# Shaping a minibinder against elongation factor Tu

The binder covers a patch of Neisseria elongata elongation factor Tu made up of an exposed β-strand edge and neighboring loops. All structures and binding effects described here come from computation, not experiment.

Target sequence: MQCHIVWDKTWFAGKGRPCPNPVACTLYTQLHLPDGGWSVVPEFSDTPPALPSGESMAEKVYFLVESVPHELLQPGFAFNFMSGGHTVGRCTVIAPSHSG

Starting binder, 93 residues: SKKLEKRIEELIEEILALAKRQPSISSVASPLLSALKSLKENPKFSVRFKIKKKGATKTFEFAAKKAKNPLKAIVNALEQIKDLLEDIEEELQ

Predicted starting complex, target first:
């Protein structure tokens, strides 16, 4: 599954941190549920698609542990990109293109 | 890169300063820092910890694996941990 991310530019500016533009790397975040949070890993291509400033595409998104319900990461599922308890972006799971 | 290594050292110092202020922060910070060091010798780790908020206990899992561009991944993980620990400190006040 791929993941489209819209970063909260205002949050990063307020922290004096650059808005992310990840290339050829791995980031870490958590899916927050009412009872806690579980690690979600977006991985970014060497050659990401061209997107507007403040948007990114993860070529893969997954949970690191087997005990979580991996079926949650289906096309259309949306969740917050978390840094600690702060929402710093919005993630939407998308299917890889088959017609492209 | 020496920039990323310096940033890692700075983040660890900041996290340790937070942990020194509160035992409840130390109990979360120490396992997470230890787990990140373990990636030098292990392919992955998973750490579970509990945070008590307003009488409710929530379980958090922080997991990571050896990554492409590993210094950048470690900086990101440390920033996430620092942000988490600052949130815990704010809740205590």
């Amino acid at each position: 599954m791929q993941c489209h991310i819209v970063w909260d530019k205002t949050w990063f500016a307020g922290k004096g941190r650059p808005c992310p533009n990840p290339v050829a790397c791995t980031l870490y975040t958590q899916l927050h549920l009412p009872d806690g949070g579980w690690s979600v890993v977006p991985e970014f291509s060497d050659t990401p698609p061209a997107l507007p400033s403040g948007e990114s595409m993860a070529e893969k998104v997954y949970f690191l542990v087997e005990s979580v319900p991996h079926e949650l990461l289906q096309p259309g599922f949306a969740f917050n990109f978390m840094s600690g308890g702060h929402t710093v972006g919005r993630c939407t799971v998308i299917a890889p293109s088959h017609s492209g | 890169s020496k920039k990323l290594e310096k940033r890692i050292e700075e983040l660890i110092e900041e996290i340790l300063a937070l942990a020194k202020r509160q035992p409840s922060i130390s109990s979360v910070a120490s396992p997470l820092l230890s787990a990140l060091k373990s990636l030098k010798e292990n392919p992955k780790f998973s750490v579970r910890f509990k945070i008590k908020k307003k009488g409710a206990t929530k379980t958090f899992e922080f997991a990571a694996k050896k990554a492409k561009n590993p210094l950048k991944a470690i900086v990101n993980a440390l920033e996430q941990i620092k942000d988490l620990l600052e949130d815990i400190e704010e809740e205590l006040q």

The binder's second strand pairs with the target backbone at D35 and G37, while its third helix lies across target Y28 and the G84–G85 loop. Each variant is compared with its parent, the best design so far. Mutations always refer to the binder.

## The surface around target Y28

The first variant combines K65R, K72I and A73Y and is computed to be strongly unfavorable. In the parent, binder K65 bonds to the backbone of target Y28 and forms a salt bridge with target E43. Arginine keeps that charge, but tyrosine adds considerable bulk nearby in helix 3. No reliable pose emerges, leaving the cause open.

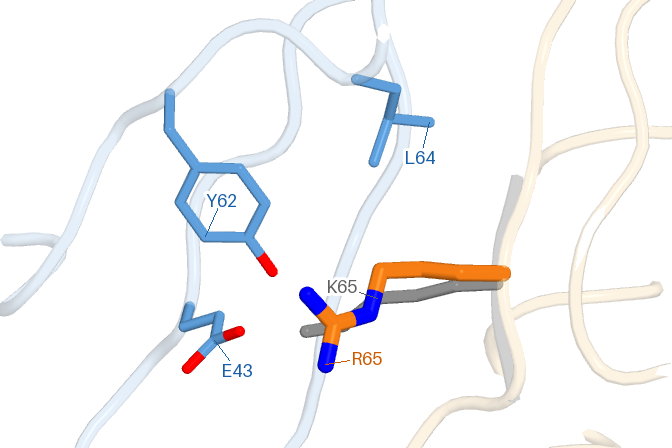
K65R beside target E43, Y62 and L64, with the old side chain gray, the new one orange and target residues blue. Here and below, any dashes link polar atoms that lie close in one sampled model; a bond that most other predictions lack is treated as absent in the text.

T57E with A64V, both in strand 2, is computed to be unfavorable. Valine rests on target Y28 as alanine did, and glutamate only grazes target D35, a like charge. Binder K65 loses its bonds to target E43 and Y62, which may account for the decline.

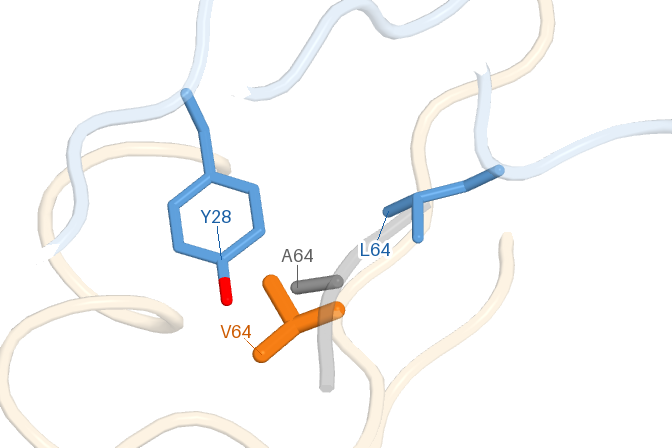
A64V with target Y28 and L64.

Three mutations in helix 3, K72A, A77V and D87T, are together computed to be favorable. Positions 72 and 77 lose their contacts, and T87 packs on target G85 in place of aspartate's hydrogen bonds to target G85 and H86. Binder E61 gains a bond to target S67, and binder F62 settles on target Q30, suggesting a reseated interface. This variant becomes the parent.

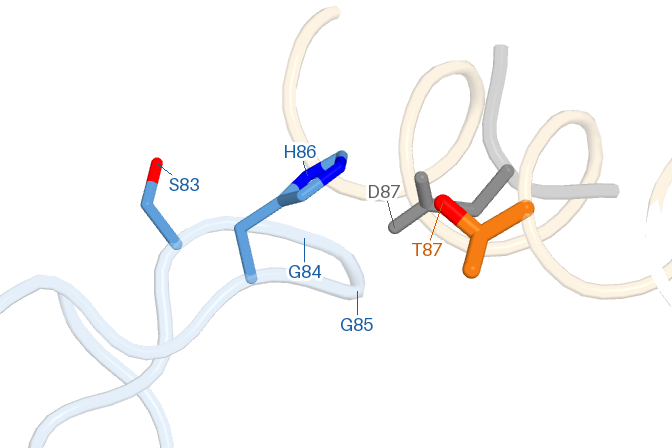
D87T with target S83, G84, G85 and H86.

Adding K66P and N76V is computed to be favorable. Loop position 66 makes no lasting contact before or after. Where asparagine only brushed target Y28, V76 packs against it, joined by binder K65, V77 and Q80. A nonpolar cluster around the ring is a plausible explanation, although proline may help by stiffening the loop. Both mutations are carried forward.

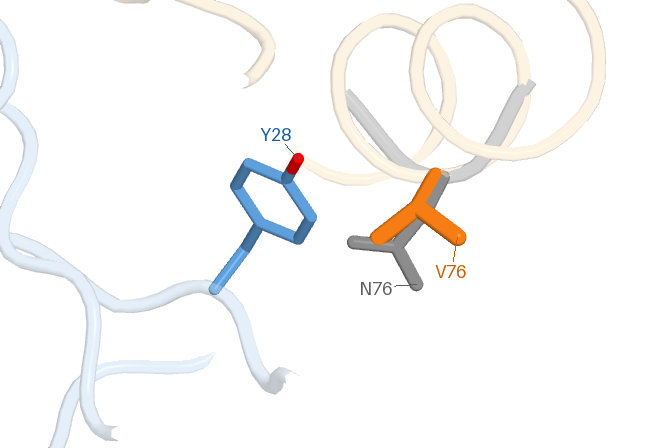
N76V with target Y28.

## The binder's strand and helices

F62L with A64V, in strand 2, is computed to be neutral. Leucine keeps phenylalanine's contact with target Q30 and adds target W38, while valine reaches target Y28 more fully than alanine. Binder E61 loses backbone hydrogen bonds to target Q30 and S39, perhaps offsetting the extra packing. The parent is retained.

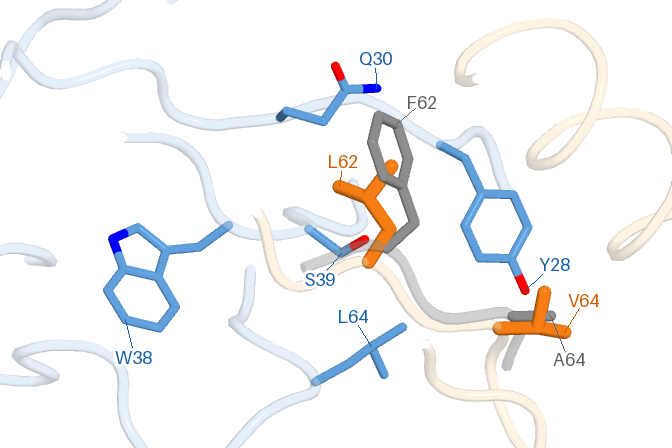
F62L and A64V with target Y28, Q30, W38, S39 and L64.

For K6R in helix 1 and P31A in helix 2, the computed effect is strongly unfavorable. Neither position steadily touches the target in either design. Binder F60 leaves target H32 and the same E61 bonds lapse, but the contacts do not explain why distant mutations cost so much.

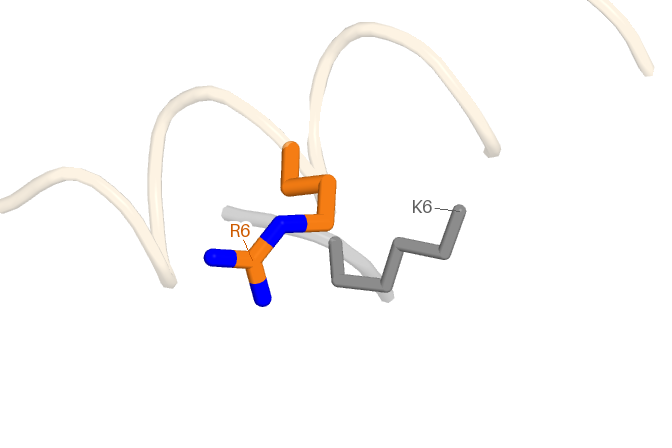
K6R, with no target residue close enough to draw.

A56K, A73G and E90A are jointly computed to be unfavorable. Of the three positions, only 73 contacts the target, and glycine removes its packing on target Y28. That loss, or glycine's tendency to destabilize a helix, could be responsible.

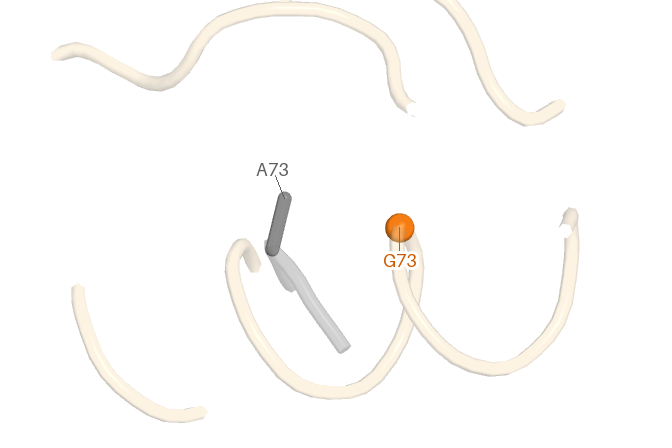
A73G, with the old binder laid onto the new pose and no target residue close enough to draw.

## Around the target's G84–G85 loop

The pair A64G and L84R is computed to be strongly unfavorable. Glycine gives up a faint contact with target Y28. In helix 3, L84 lay against target G84 and G85, whereas arginine turns to hydrogen-bond with target H32, which binder F60 no longer touches. The flat glycine surface probably suits a nonpolar partner, though A64G may also loosen the strand.

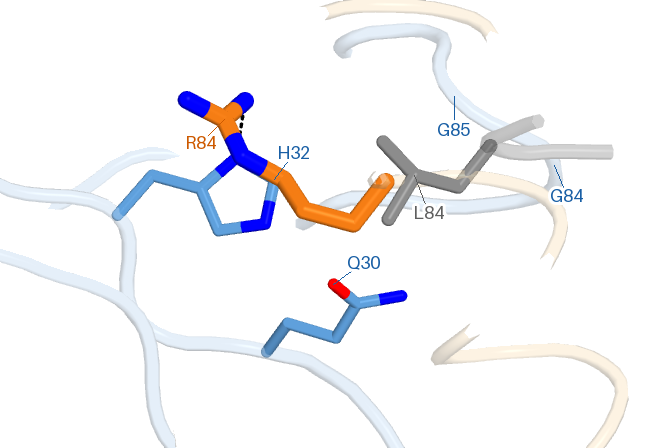
L84R with target Q30, H32, G84 and G85.

When F62Y is combined with D83T, the computed result is strongly unfavorable. Tyrosine adds packing on target G37 and W38 and a hydrogen bond to target H32. In helix 3, threonine still bonds to the target loop's backbone but lacks aspartate's bond to target H86. Added contacts evidently need not improve a design.

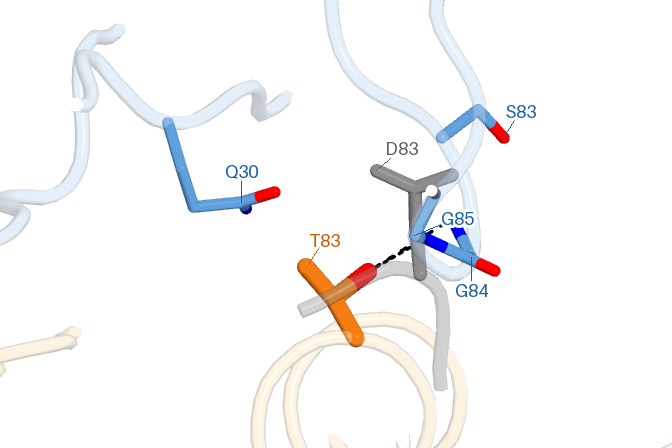
D83T with target Q30, S83, G84 and G85, the old binder laid onto the new pose.

T57S with Q80D is computed to make essentially no difference, so the parent stays. Serine grazes target D35 just as threonine did. The shorter D80 leaves target Y28 but hydrogen-bonds to the backbone of target G84, apparently an even exchange.

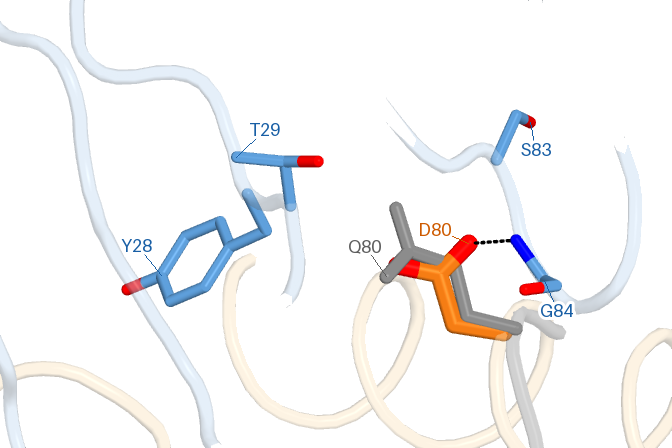
Q80D with target Y28, T29, S83 and G84.

The combination of F60V, V76R and D83E is computed to be strongly unfavorable, and yields no dependable pose. It shrinks the side chain covering target H32, G36 and G37, puts a charge where valine met target Y28, and lengthens the acid facing target G85 and H86. Any of these could be disruptive.

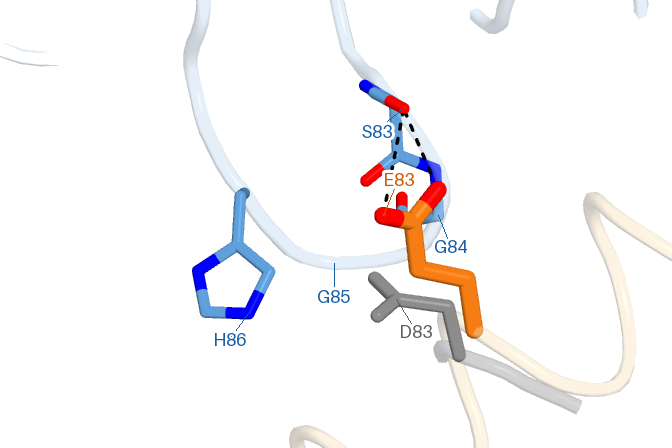
D83E with target S83, G84, G85 and H86.

Together, R48T, Q80K and D83K are computed to be strongly unfavorable. Position 48, in strand 1, loses only a marginal contact with target S67. K80 stays on target Y28 and bonds to target S83, but K83 cannot accept hydrogen bonds as aspartate did and merely skims target G84. Binder K65 also loses its hold on target Y28 and E43, so the damage seems to spread.

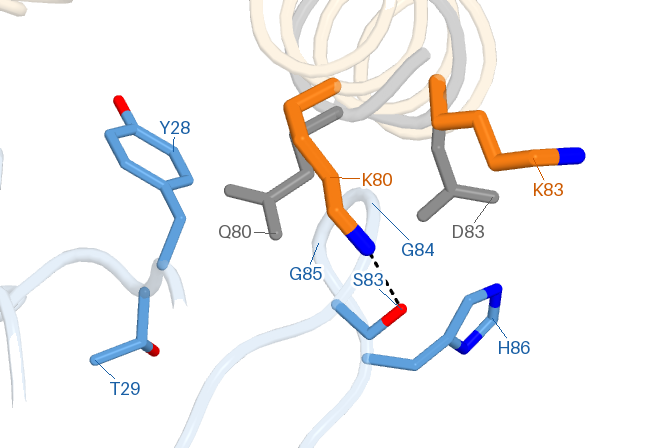
Q80K and D83K with target Y28, T29, S83, G84, G85 and H86.

R48K, K58M and D83E make a variant that is computed to be strongly unfavorable. K48 makes no lasting contact, and M58 adds target G36 to lysine's contact with target D35. E83 keeps the negative charge yet forms neither of aspartate's bonds to target G85 and H86, suggesting that side-chain length matters here.

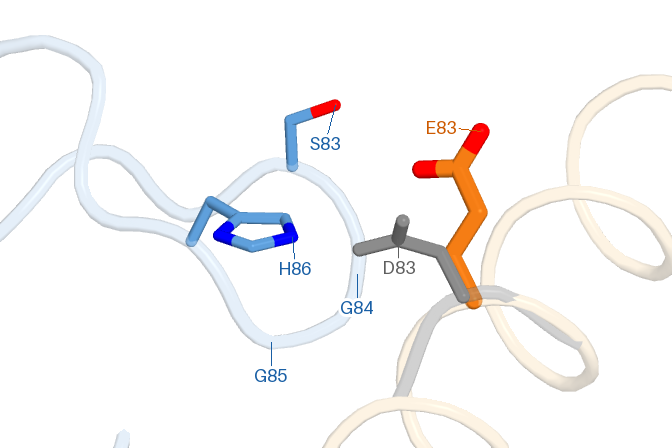
D83E beside target S83, G84, G85 and H86.

## The paired strand and its adjoining loop

R48K with K65P is computed to be strongly unfavorable. Position 48 again loses its slight touch on target S67. Proline packs on target Y28 and L64, but it has neither a backbone NH nor a charge, and both the hydrogen bond to Y28 and the salt bridge to target E43 disappear. These losses are the likelier cause.

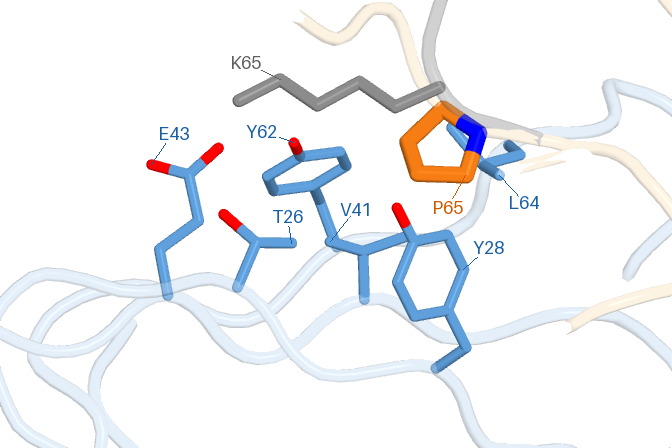
K65P with target T26, Y28, V41, E43, Y62 and L64.

In strand 2, the computed effect of K58I, T59V and E61Q is strongly unfavorable. The parent's residues pack on target D35 and V65, pair with the backbone at target D35, G37 and S39, and bond to target S67. None of the replacements holds a steady contact. Even backbone pairing thus appears to depend on the side chains along the strand.

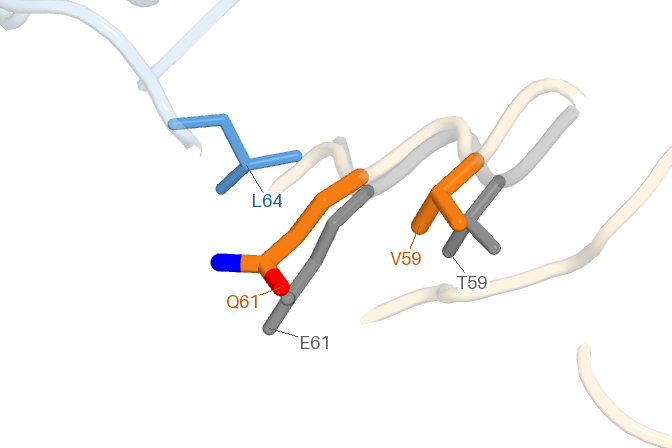
E61Q and T59V with target L64, the old binder laid onto the new pose.

E61D paired with F62T is computed to be strongly unfavorable. No trustworthy pose is found, so the explanation is tentative: aspartate may fall short of target S67 and favors strands less than glutamate, while threonine offers less surface to target Q30.

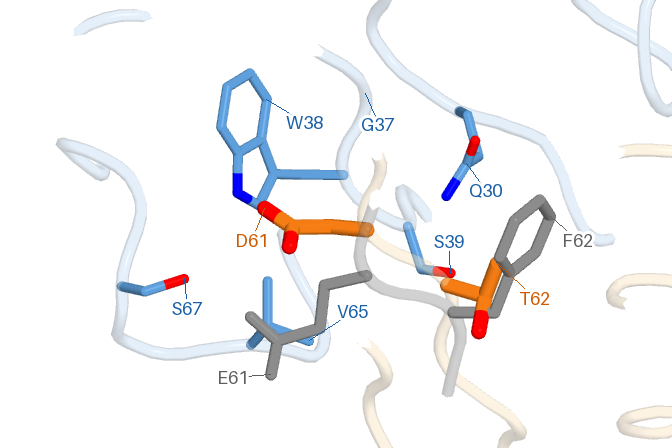
E61D and F62T with target Q30, G37, W38, S39, V65 and S67, the variant laid onto the parent's pose.

For F62L with A63Y, the outcome is computed to be strongly unfavorable, and the pose is uncertain. In the parent, binder A63 packs on target L64 while its backbone bonds to target S39. Since F62L was tolerated alongside A64V, crowding by the tyrosine is the more probable cause.

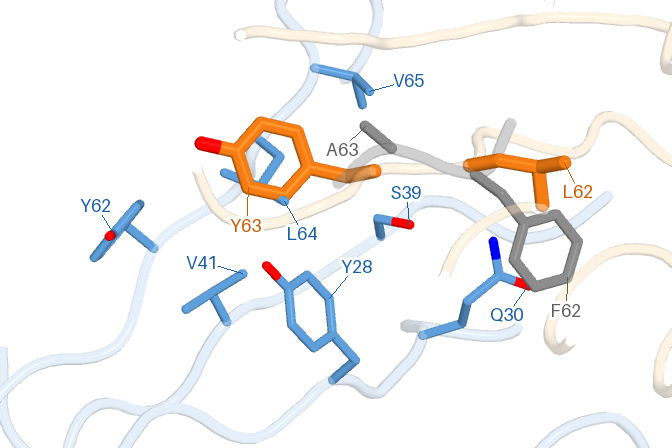
A63Y and F62L with target Y28, Q30, S39, V41, Y62, L64 and V65, the variant laid onto the parent's pose.

## What the target asks of a binder

The best design carries K66P, K72A, N76V, A77V and D87T. It is predicted to be far better than the start, with a confidently modelled interface.

Final binder: SKKLEKRIEELIEEILALAKRQPSISSVASPLLSALKSLKENPKFSVRFKIKKKGATKTFEFAAKPAKNPLAAIVVVLEQIKDLLETIEEELQ

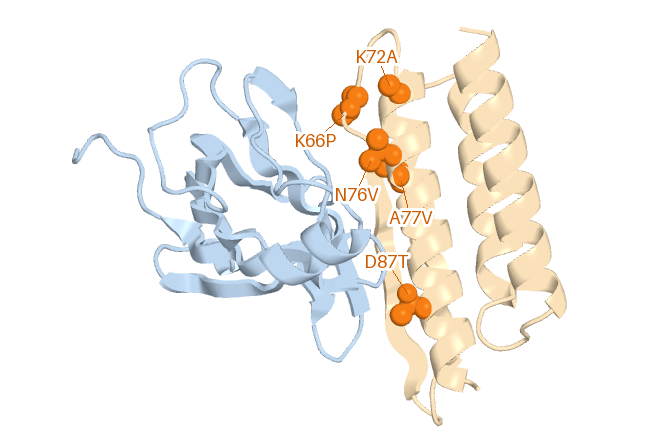
The final complex, with the target pale blue, the binder pale orange and side chains that differ from the start as orange spheres.

Because mutations came in groups, each preference is an inference. The predictions favor a binder strand paired along target D35 to S39, with F60 covering target H32, E61 reaching target S67, phenylalanine or leucine at 62 and a small residue at 63. Binder K65 supplies a backbone bond to target Y28 and a charge for target E43.

On helix 3, they favor compact nonpolar residues at 73, 76 and 77 around target Y28. Against the target's G84–H86 stretch, they favor aspartate at 83, leucine at 84 and threonine at 87, while position 80 accepts glutamine or aspartate. They argue against bulk at 63, glycine or tyrosine at 73, proline at 65, arginine at 76 or 84, and even conservative replacements of E61 or D83.